Side-chain substitutions in a minibinder against rhodocoxin

The target was bacterial rhodocoxin: MPQITYIDSDGNKHQVELPLGATIMEGAVQNDIKGIIAECGGSCMCATCHCYIAEDYLDKLPEMEEEEDEMLEGAVAPRTERSRLGCQVRISNALDGLVVEIPQEQ

The starting binder was: GLSRREENLARLKRMTRRVFEKFREEGNHELLGEIDERERELDRAKTLEEVEDLIKEIAERTGDRRFRHLLRVAERMMAQ

Computed backbone of the complex, before any changes:
Amino acid sequence: MPQITYIDSDGNKHQVELPLGATIMEGAVQNDIKGIIAECGGSCMCATCHCYIAEDYLDKLPEMEEEEDEMLEGAVAPRTERSRLGCQVRISNALDGLVVEIPQEQ
Amino acid sequence: GLSRREENLARLKRMTRRVFEKFREEGNHELLGEIDERERELDRAKTLEEVEDLIKEIAERTGDRRFRHLLRVAERMMAQ
């Protein structure tokens, strides 16, 4: 199973193994990672699963759908080229070793 | 091509319709029985400000985080 490192909203690191096809958001919720709220239940309607993807992995992500792109405009934390919604990124073998940073605000 | 404001208006309306669709699927009682009228208001809106006013009213009445998020998007579009 791919290993993912979460840097939570307090800066603490959590290394977890996630099954293929789990989302970044699901992994964070299931492992009690501080800072991902997921209040919309993974529907991508409020951007509370906003996270920053390590630069080395940007080319390995699924393409961002127009809906995700639109929703990121309302994220509380600043949007950067590293921004994704954690409910929209499914774990694959290509993402083994991924580091995900959780914003300090949602 | 459409102007930036026309594009933003269309984008904001599309985002708002998706939230209305979710309310229908969830059976959310705060808007139950009103969603069709609210969508007609959305469709009739001709400016970002009109859509923002609609979103703000719903956000204040329901407290729903999705509408608060849409309001932030609208405010940012209007600040351009």

All structures and binding effects described here were predicted by computation, and none was measured.

Trial 1 made R65V in the binder's helix 4, and predicted binding was about the same as for the parent sequence. The starting binder could not be placed reliably on the target, so there were no old contacts to compare. Val65 lay against target Glu39, but the substitution was not kept.

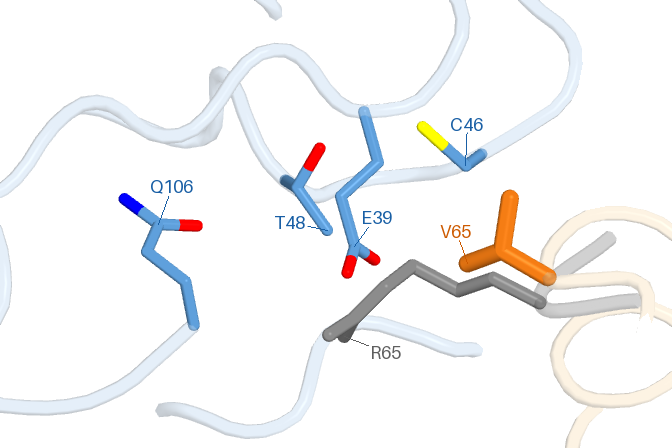
R65V is shown with the old side chain gray, the new one orange, and target Glu39, Cys46, Thr48 and Gln106 blue. Throughout, dashed lines are the polar contacts of just the one model drawn; some don't hold up in repeat predictions, and the text doesn't count them.

In trial 2, the M77W variant beat the parent sequence on predicted affinity. Trp77, in helix 4, rested against target Glu73 and hydrogen-bonded to it. An indole offers a broad face and an NH donor that methionine lacks, which may have helped settle the binder. M77W was carried forward.

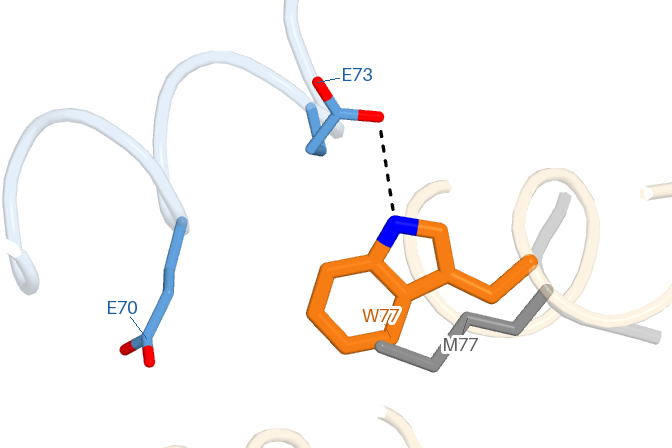
M77W is shown beside target Glu70 and Glu73.

The R11H/R14H form, in trial 3, was predicted to grip the target less tightly. In helix 1, Arg11 had formed a salt bridge with target Glu70, and Arg14 with Glu66 and Glu70. Histidine is shorter and mostly uncharged, so it probably served this acidic helix poorly. The variant had no dependable binding position and was dropped.

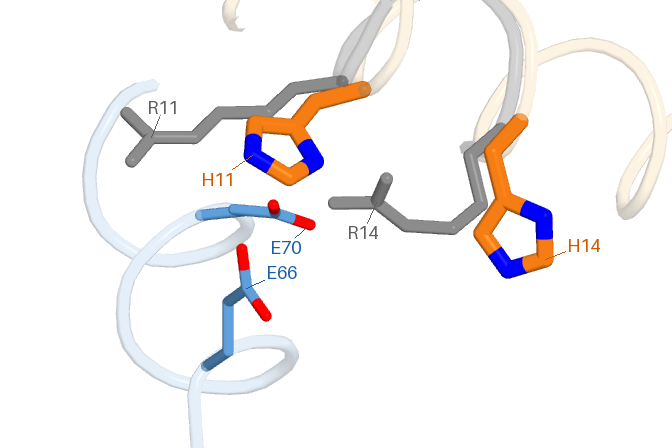
R11H/R14H is shown with target Glu66 and Glu70.

The I58L/V73I change of trial 4 was about neutral for modelled binding. Position 58, in helix 3, made no lasting target contact with either side chain. In helix 4, Val73 had touched target Glu73, while the larger Ile73 also reached Met71 and Gly74. The extra methyl group apparently fitted without adding much, and the parent sequence stayed.

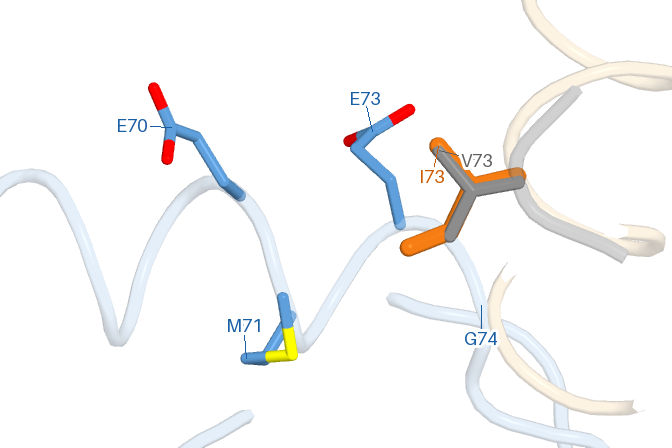
V73I is shown among target Glu70, Met71, Glu73 and Gly74.

For the binder carrying R65V in trial 5, now alongside Trp77, predicted association was on par with the parent sequence. Valine still leaned on target Glu39 but gave up the arginine's salt bridge to it. Binder Arg68 paired with Glu39 instead, which may have offset the loss. The substitution was not adopted in this trial.

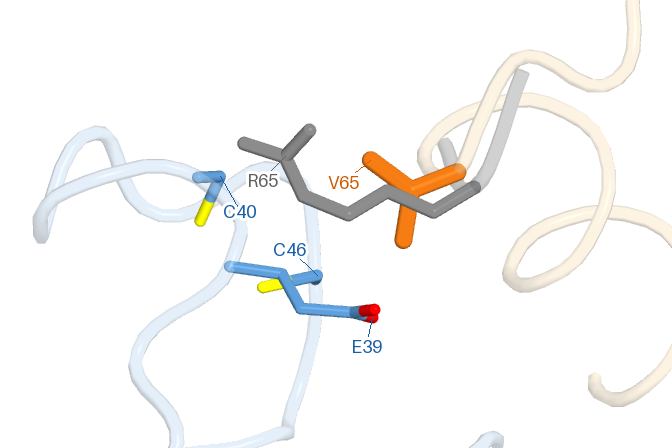
R65V is shown near target Glu39, Cys40 and Cys46.

What R72F/R76V produced in trial 6 was far weaker predicted binding. In helix 4, Arg72 had hydrogen-bonded to the target backbone at Gly74 and lain against target Val76, while Arg76 had bonded to the backbone of Glu73 and Ala75. Carbonyls at the end of a helix are natural acceptors, and neither new side chain could donate to them. That may explain why no reliable complex emerged, and the pair was rejected.

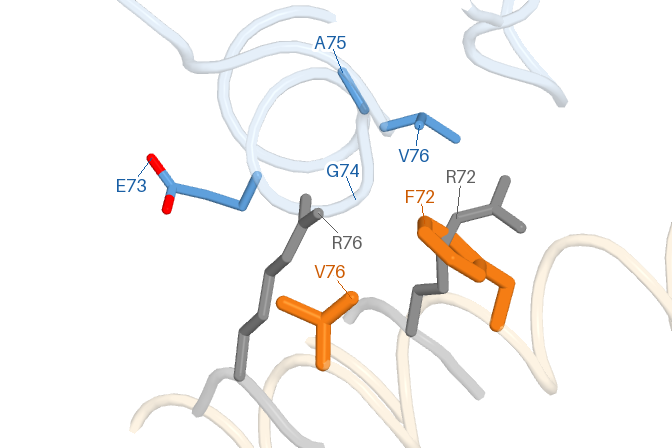
R72F/R76V is shown with target Glu73, Gly74, Ala75 and Val76.

Trial 7 brought R66F/H69M, and its computed binding was probably indistinguishable from that of the parent sequence. In helix 4, Phe66 kept the arginine's contact with target Met45 and added Glu39 and Cys46. Met69 still touched target Met71 and Gly74, but lost the histidine's contacts with Cys46 and Ala47 and its hydrogen bond to the Met71 backbone. Gains and losses may have cancelled, and neither substitution was kept.

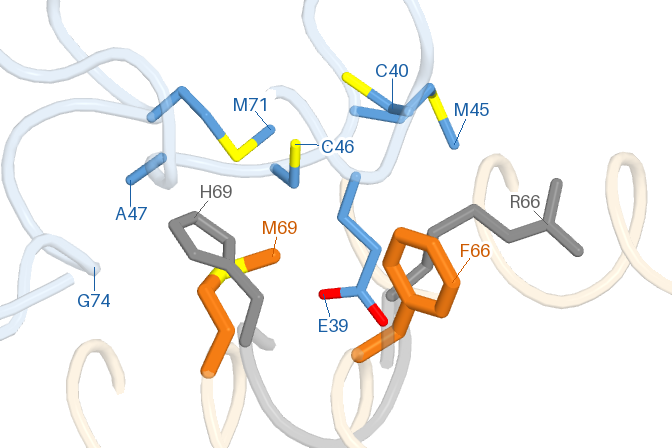
R66F/H69M is shown with target residues including Glu39, Met45, Cys46, Met71 and Gly74.

Against the parent sequence, the R65A/R76G variant of trial 8 lost on predicted affinity. It removed the side chains that had paired with target Glu39 and bonded to the backbone of Glu73 and Ala75, and its placement became uncertain. Position 65 had tolerated valine, so suspicion fell on Gly76, which could also loosen helix 4, although alanine was not tested alone. The pair was discarded.

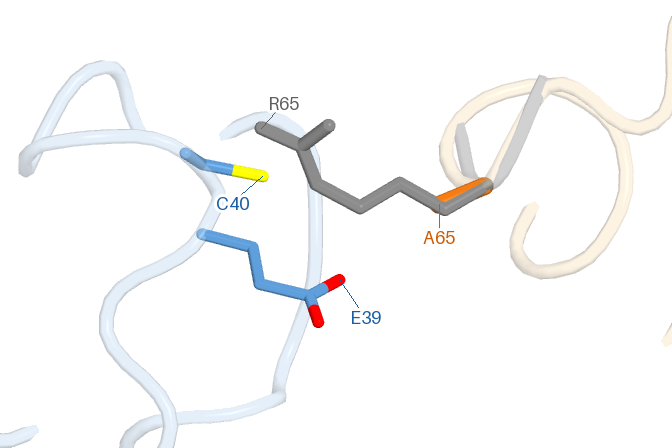
R65A is shown near target Glu39 and Cys40, with the variant laid onto the earlier design's pose.

In trial 9, the M15L/R65V form was predicted to hold the target more tightly. Leu15, in helix 1, sat against target Glu70 and Met71 as methionine had, and Val65 again touched Glu39 without a salt bridge. Elsewhere, binder Arg18 reached target Met45, and Trp77 gained contact with Glu70 while losing its hydrogen bond to Glu73. Because R65V alone had been neutral on this parent sequence, the gain probably depended on leucine, perhaps through its less flexible shape. Both substitutions were carried forward.

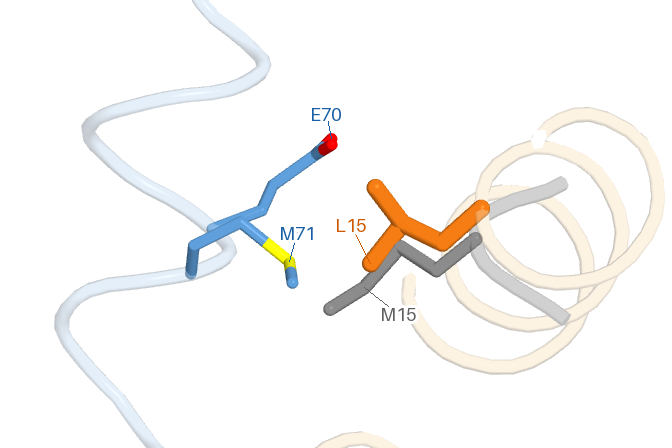
M15L is shown against target Glu70 and Met71.

The R18D/R76H change in trial 10 hurt predicted binding. Arg18, in helix 1, had hydrogen-bonded to the target backbone at Ser43 and Cys44 and lain along Met45 and Glu67, whereas Asp18 put a negative charge near Glu67. His76 traded the arginine's backbone bonds for packing and a hydrogen bond with target Glu73. Repulsion was a plausible cause, but the substitutions were not separated, and both were dropped.

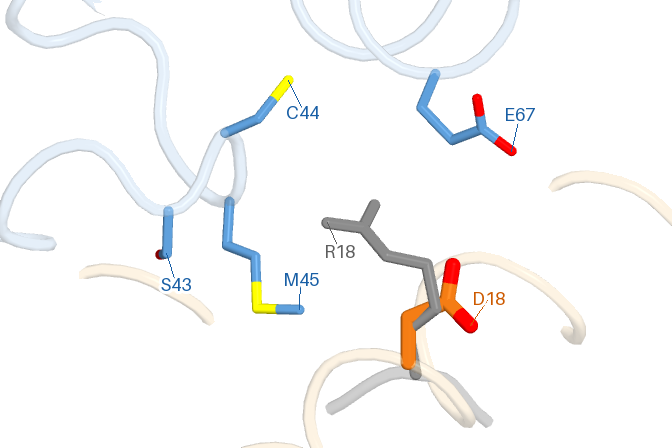
R18D is shown with target Ser43, Cys44, Met45 and Glu67.

For the binder carrying R66K/V73A in trial 11, modelled association was disfavored relative to the parent sequence. Arg66 had rested on target Met45 and Val73 on target Glu73, and the variant could not be positioned with confidence. Lysine preserved the charge, so lost packing surface at either site seemed the likelier explanation. The parent sequence stood.

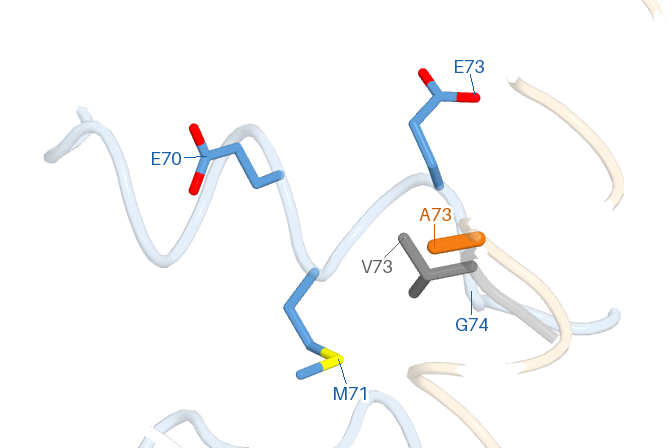
V73A is shown with target Glu70, Met71, Glu73 and Gly74.

What H69N produced in trial 12 was essentially unaltered predicted binding. Asn69 retained contact with target Cys46, Met71 and Gly74, and hydrogen-bonded to the backbone of Ala47 where histidine had used that of Met71. One compact polar side chain apparently stood in for another, and the substitution was not kept.

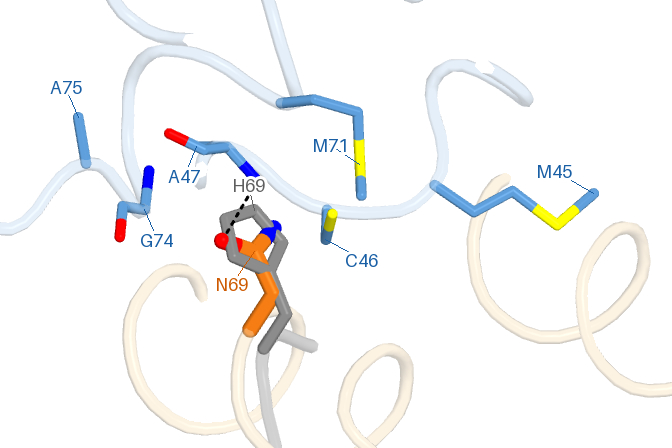
H69N is shown with target residues including Cys46, Ala47, Met71 and Gly74.

Trial 13 introduced R66A/Q80L, and binding was expected to be looser than with the parent sequence. Arg66 had lain on target Met45, while Gln80, at the binder's tail, had only grazed Glu73. The variant lacked a trustworthy placement and was set aside. Since a variant with Phe66 had held level, bulk beside Met45 may have mattered, though position 66 was never changed alone.

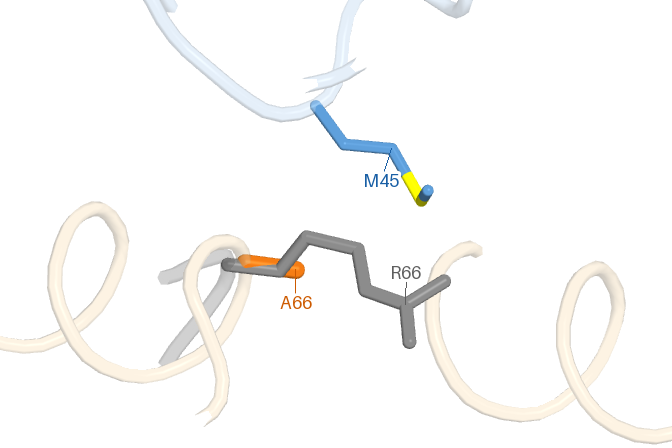
R66A is shown beside target Met45.

In trial 14, the V19F/R76K variant beat the parent sequence on predicted affinity by a wide margin. In helix 1, Val19 had scarcely reached target Met45, whereas Phe19 packed against both Met45 and Met71. Lys76 replaced the arginine's backbone bonds with a salt bridge to target Glu73. Binder Lys22 also gained a salt bridge to Glu67 and a bond to the Ser43 backbone, while Arg11 and Leu15 stopped packing against Glu70. Aromatic rings suit methionines and lysine suits glutamate, so either substitution could have contributed. Both were carried forward.

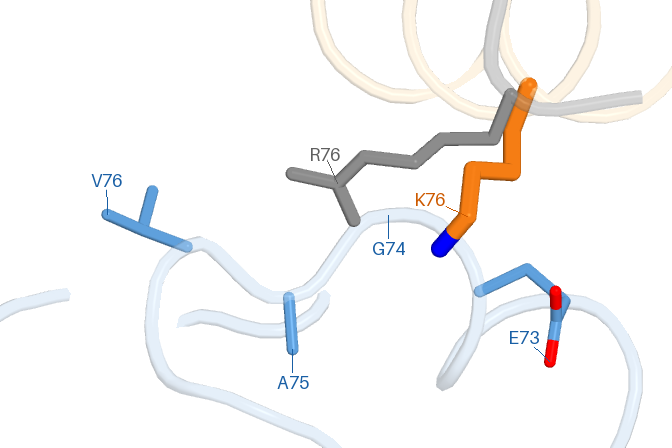
R76K is shown with target Glu73, Gly74, Ala75 and Val76.

The H69N/R72L form of trial 15 gripped the target far less tightly in the prediction. His69 had by now been hydrogen-bonding to target Glu39, and Asn69 bonded to the Cys46 backbone instead. Leu72 still touched target Gly74 but lost the arginine's bond to its backbone, and binder Lys22 lost its links to Ser43 and Glu67. The earlier tolerance of H69N pointed toward R72L, but only tentatively, because the parent sequence had since changed. Neither was kept.

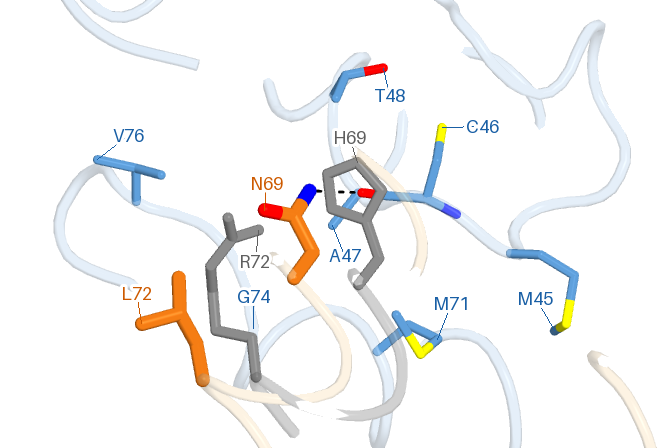
H69N/R72L is shown with target residues including Cys46, Ala47, Met71 and Gly74.

The W77I/Q80N change in trial 16 helped predicted binding. Trp77 had lain across target Glu70 and Glu73, whereas Ile77 only brushed Glu70, and Asn80 lost the glutamine's faint touch on Glu73. These reduced contacts did not explain the gain. The binder may have settled differently, since Leu15 now met target Glu67 and Glu70, and Lys76 packed against Glu73. Both substitutions entered the parent sequence.

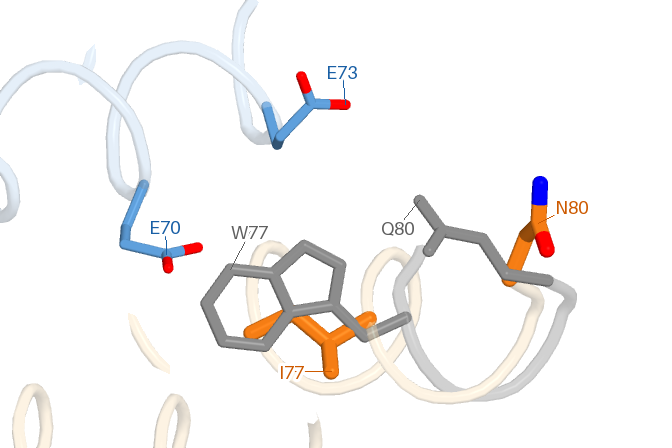
W77I/Q80N is shown beside target Glu70 and Glu73.

For the binder carrying V65S/I77G in trial 17, computed association was strongly disfavored. Ser65 only skimmed target Glu39, where valine had packed, and Gly77 made a marginal contact with Glu73 in place of Glu70. Binder Leu15 and Lys76 also lost their packing on Glu70 and Glu73, respectively. Less nonpolar surface and a more flexible helix 4 were both plausible causes, and the pair was rejected.

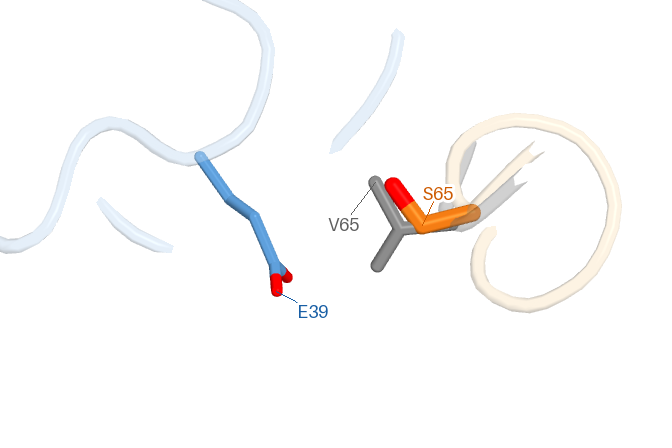
V65S is shown beside target Glu39.

The best design was therefore that of trial 16, which carried M15L/V19F/R65V/R76K/M77I/Q80N relative to the start and was predicted to bind far better, with a confidently modelled interface: GLSRREENLARLKRLTRRFFEKFREEGNHELLGEIDERERELDRAKTLEEVEDLIKEIAERTGDVRFRHLLRVAEKIMAN

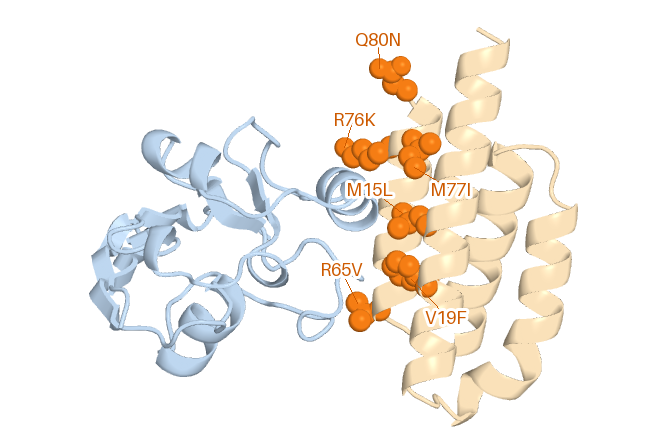
The final complex is shown with the target pale blue, the binder pale orange, and side chains that differ from the start as orange spheres.

The predictions favored a binder whose helices 1 and 4 presented a nonpolar center with a positive rim. At the center, binder Leu15, Phe19, Phe23 and Val73 covered target Met45 and Met71, with the long Arg66 side chain against Cys40 and Met45. At the rim, binder Arg11 paired with target Glu70, Arg14 with Glu66, and Arg18 and Lys22 with Glu67.

Along helix 4, they favored valine or arginine at position 65 against target Glu39, histidine at 69 by Glu39 and Cys46, arginine at 72 to bond with the Gly74 backbone, a long basic side chain at 76 beside Glu73, and a substantial nonpolar one at 77. They disfavored variants that removed positive charge from helix 1, placed an acid near target Glu67, made position 72 nonpolar, or trimmed helix 4 contacts to alanine, serine or glycine. Because those losses came from paired substitutions, each position's share remained an inference.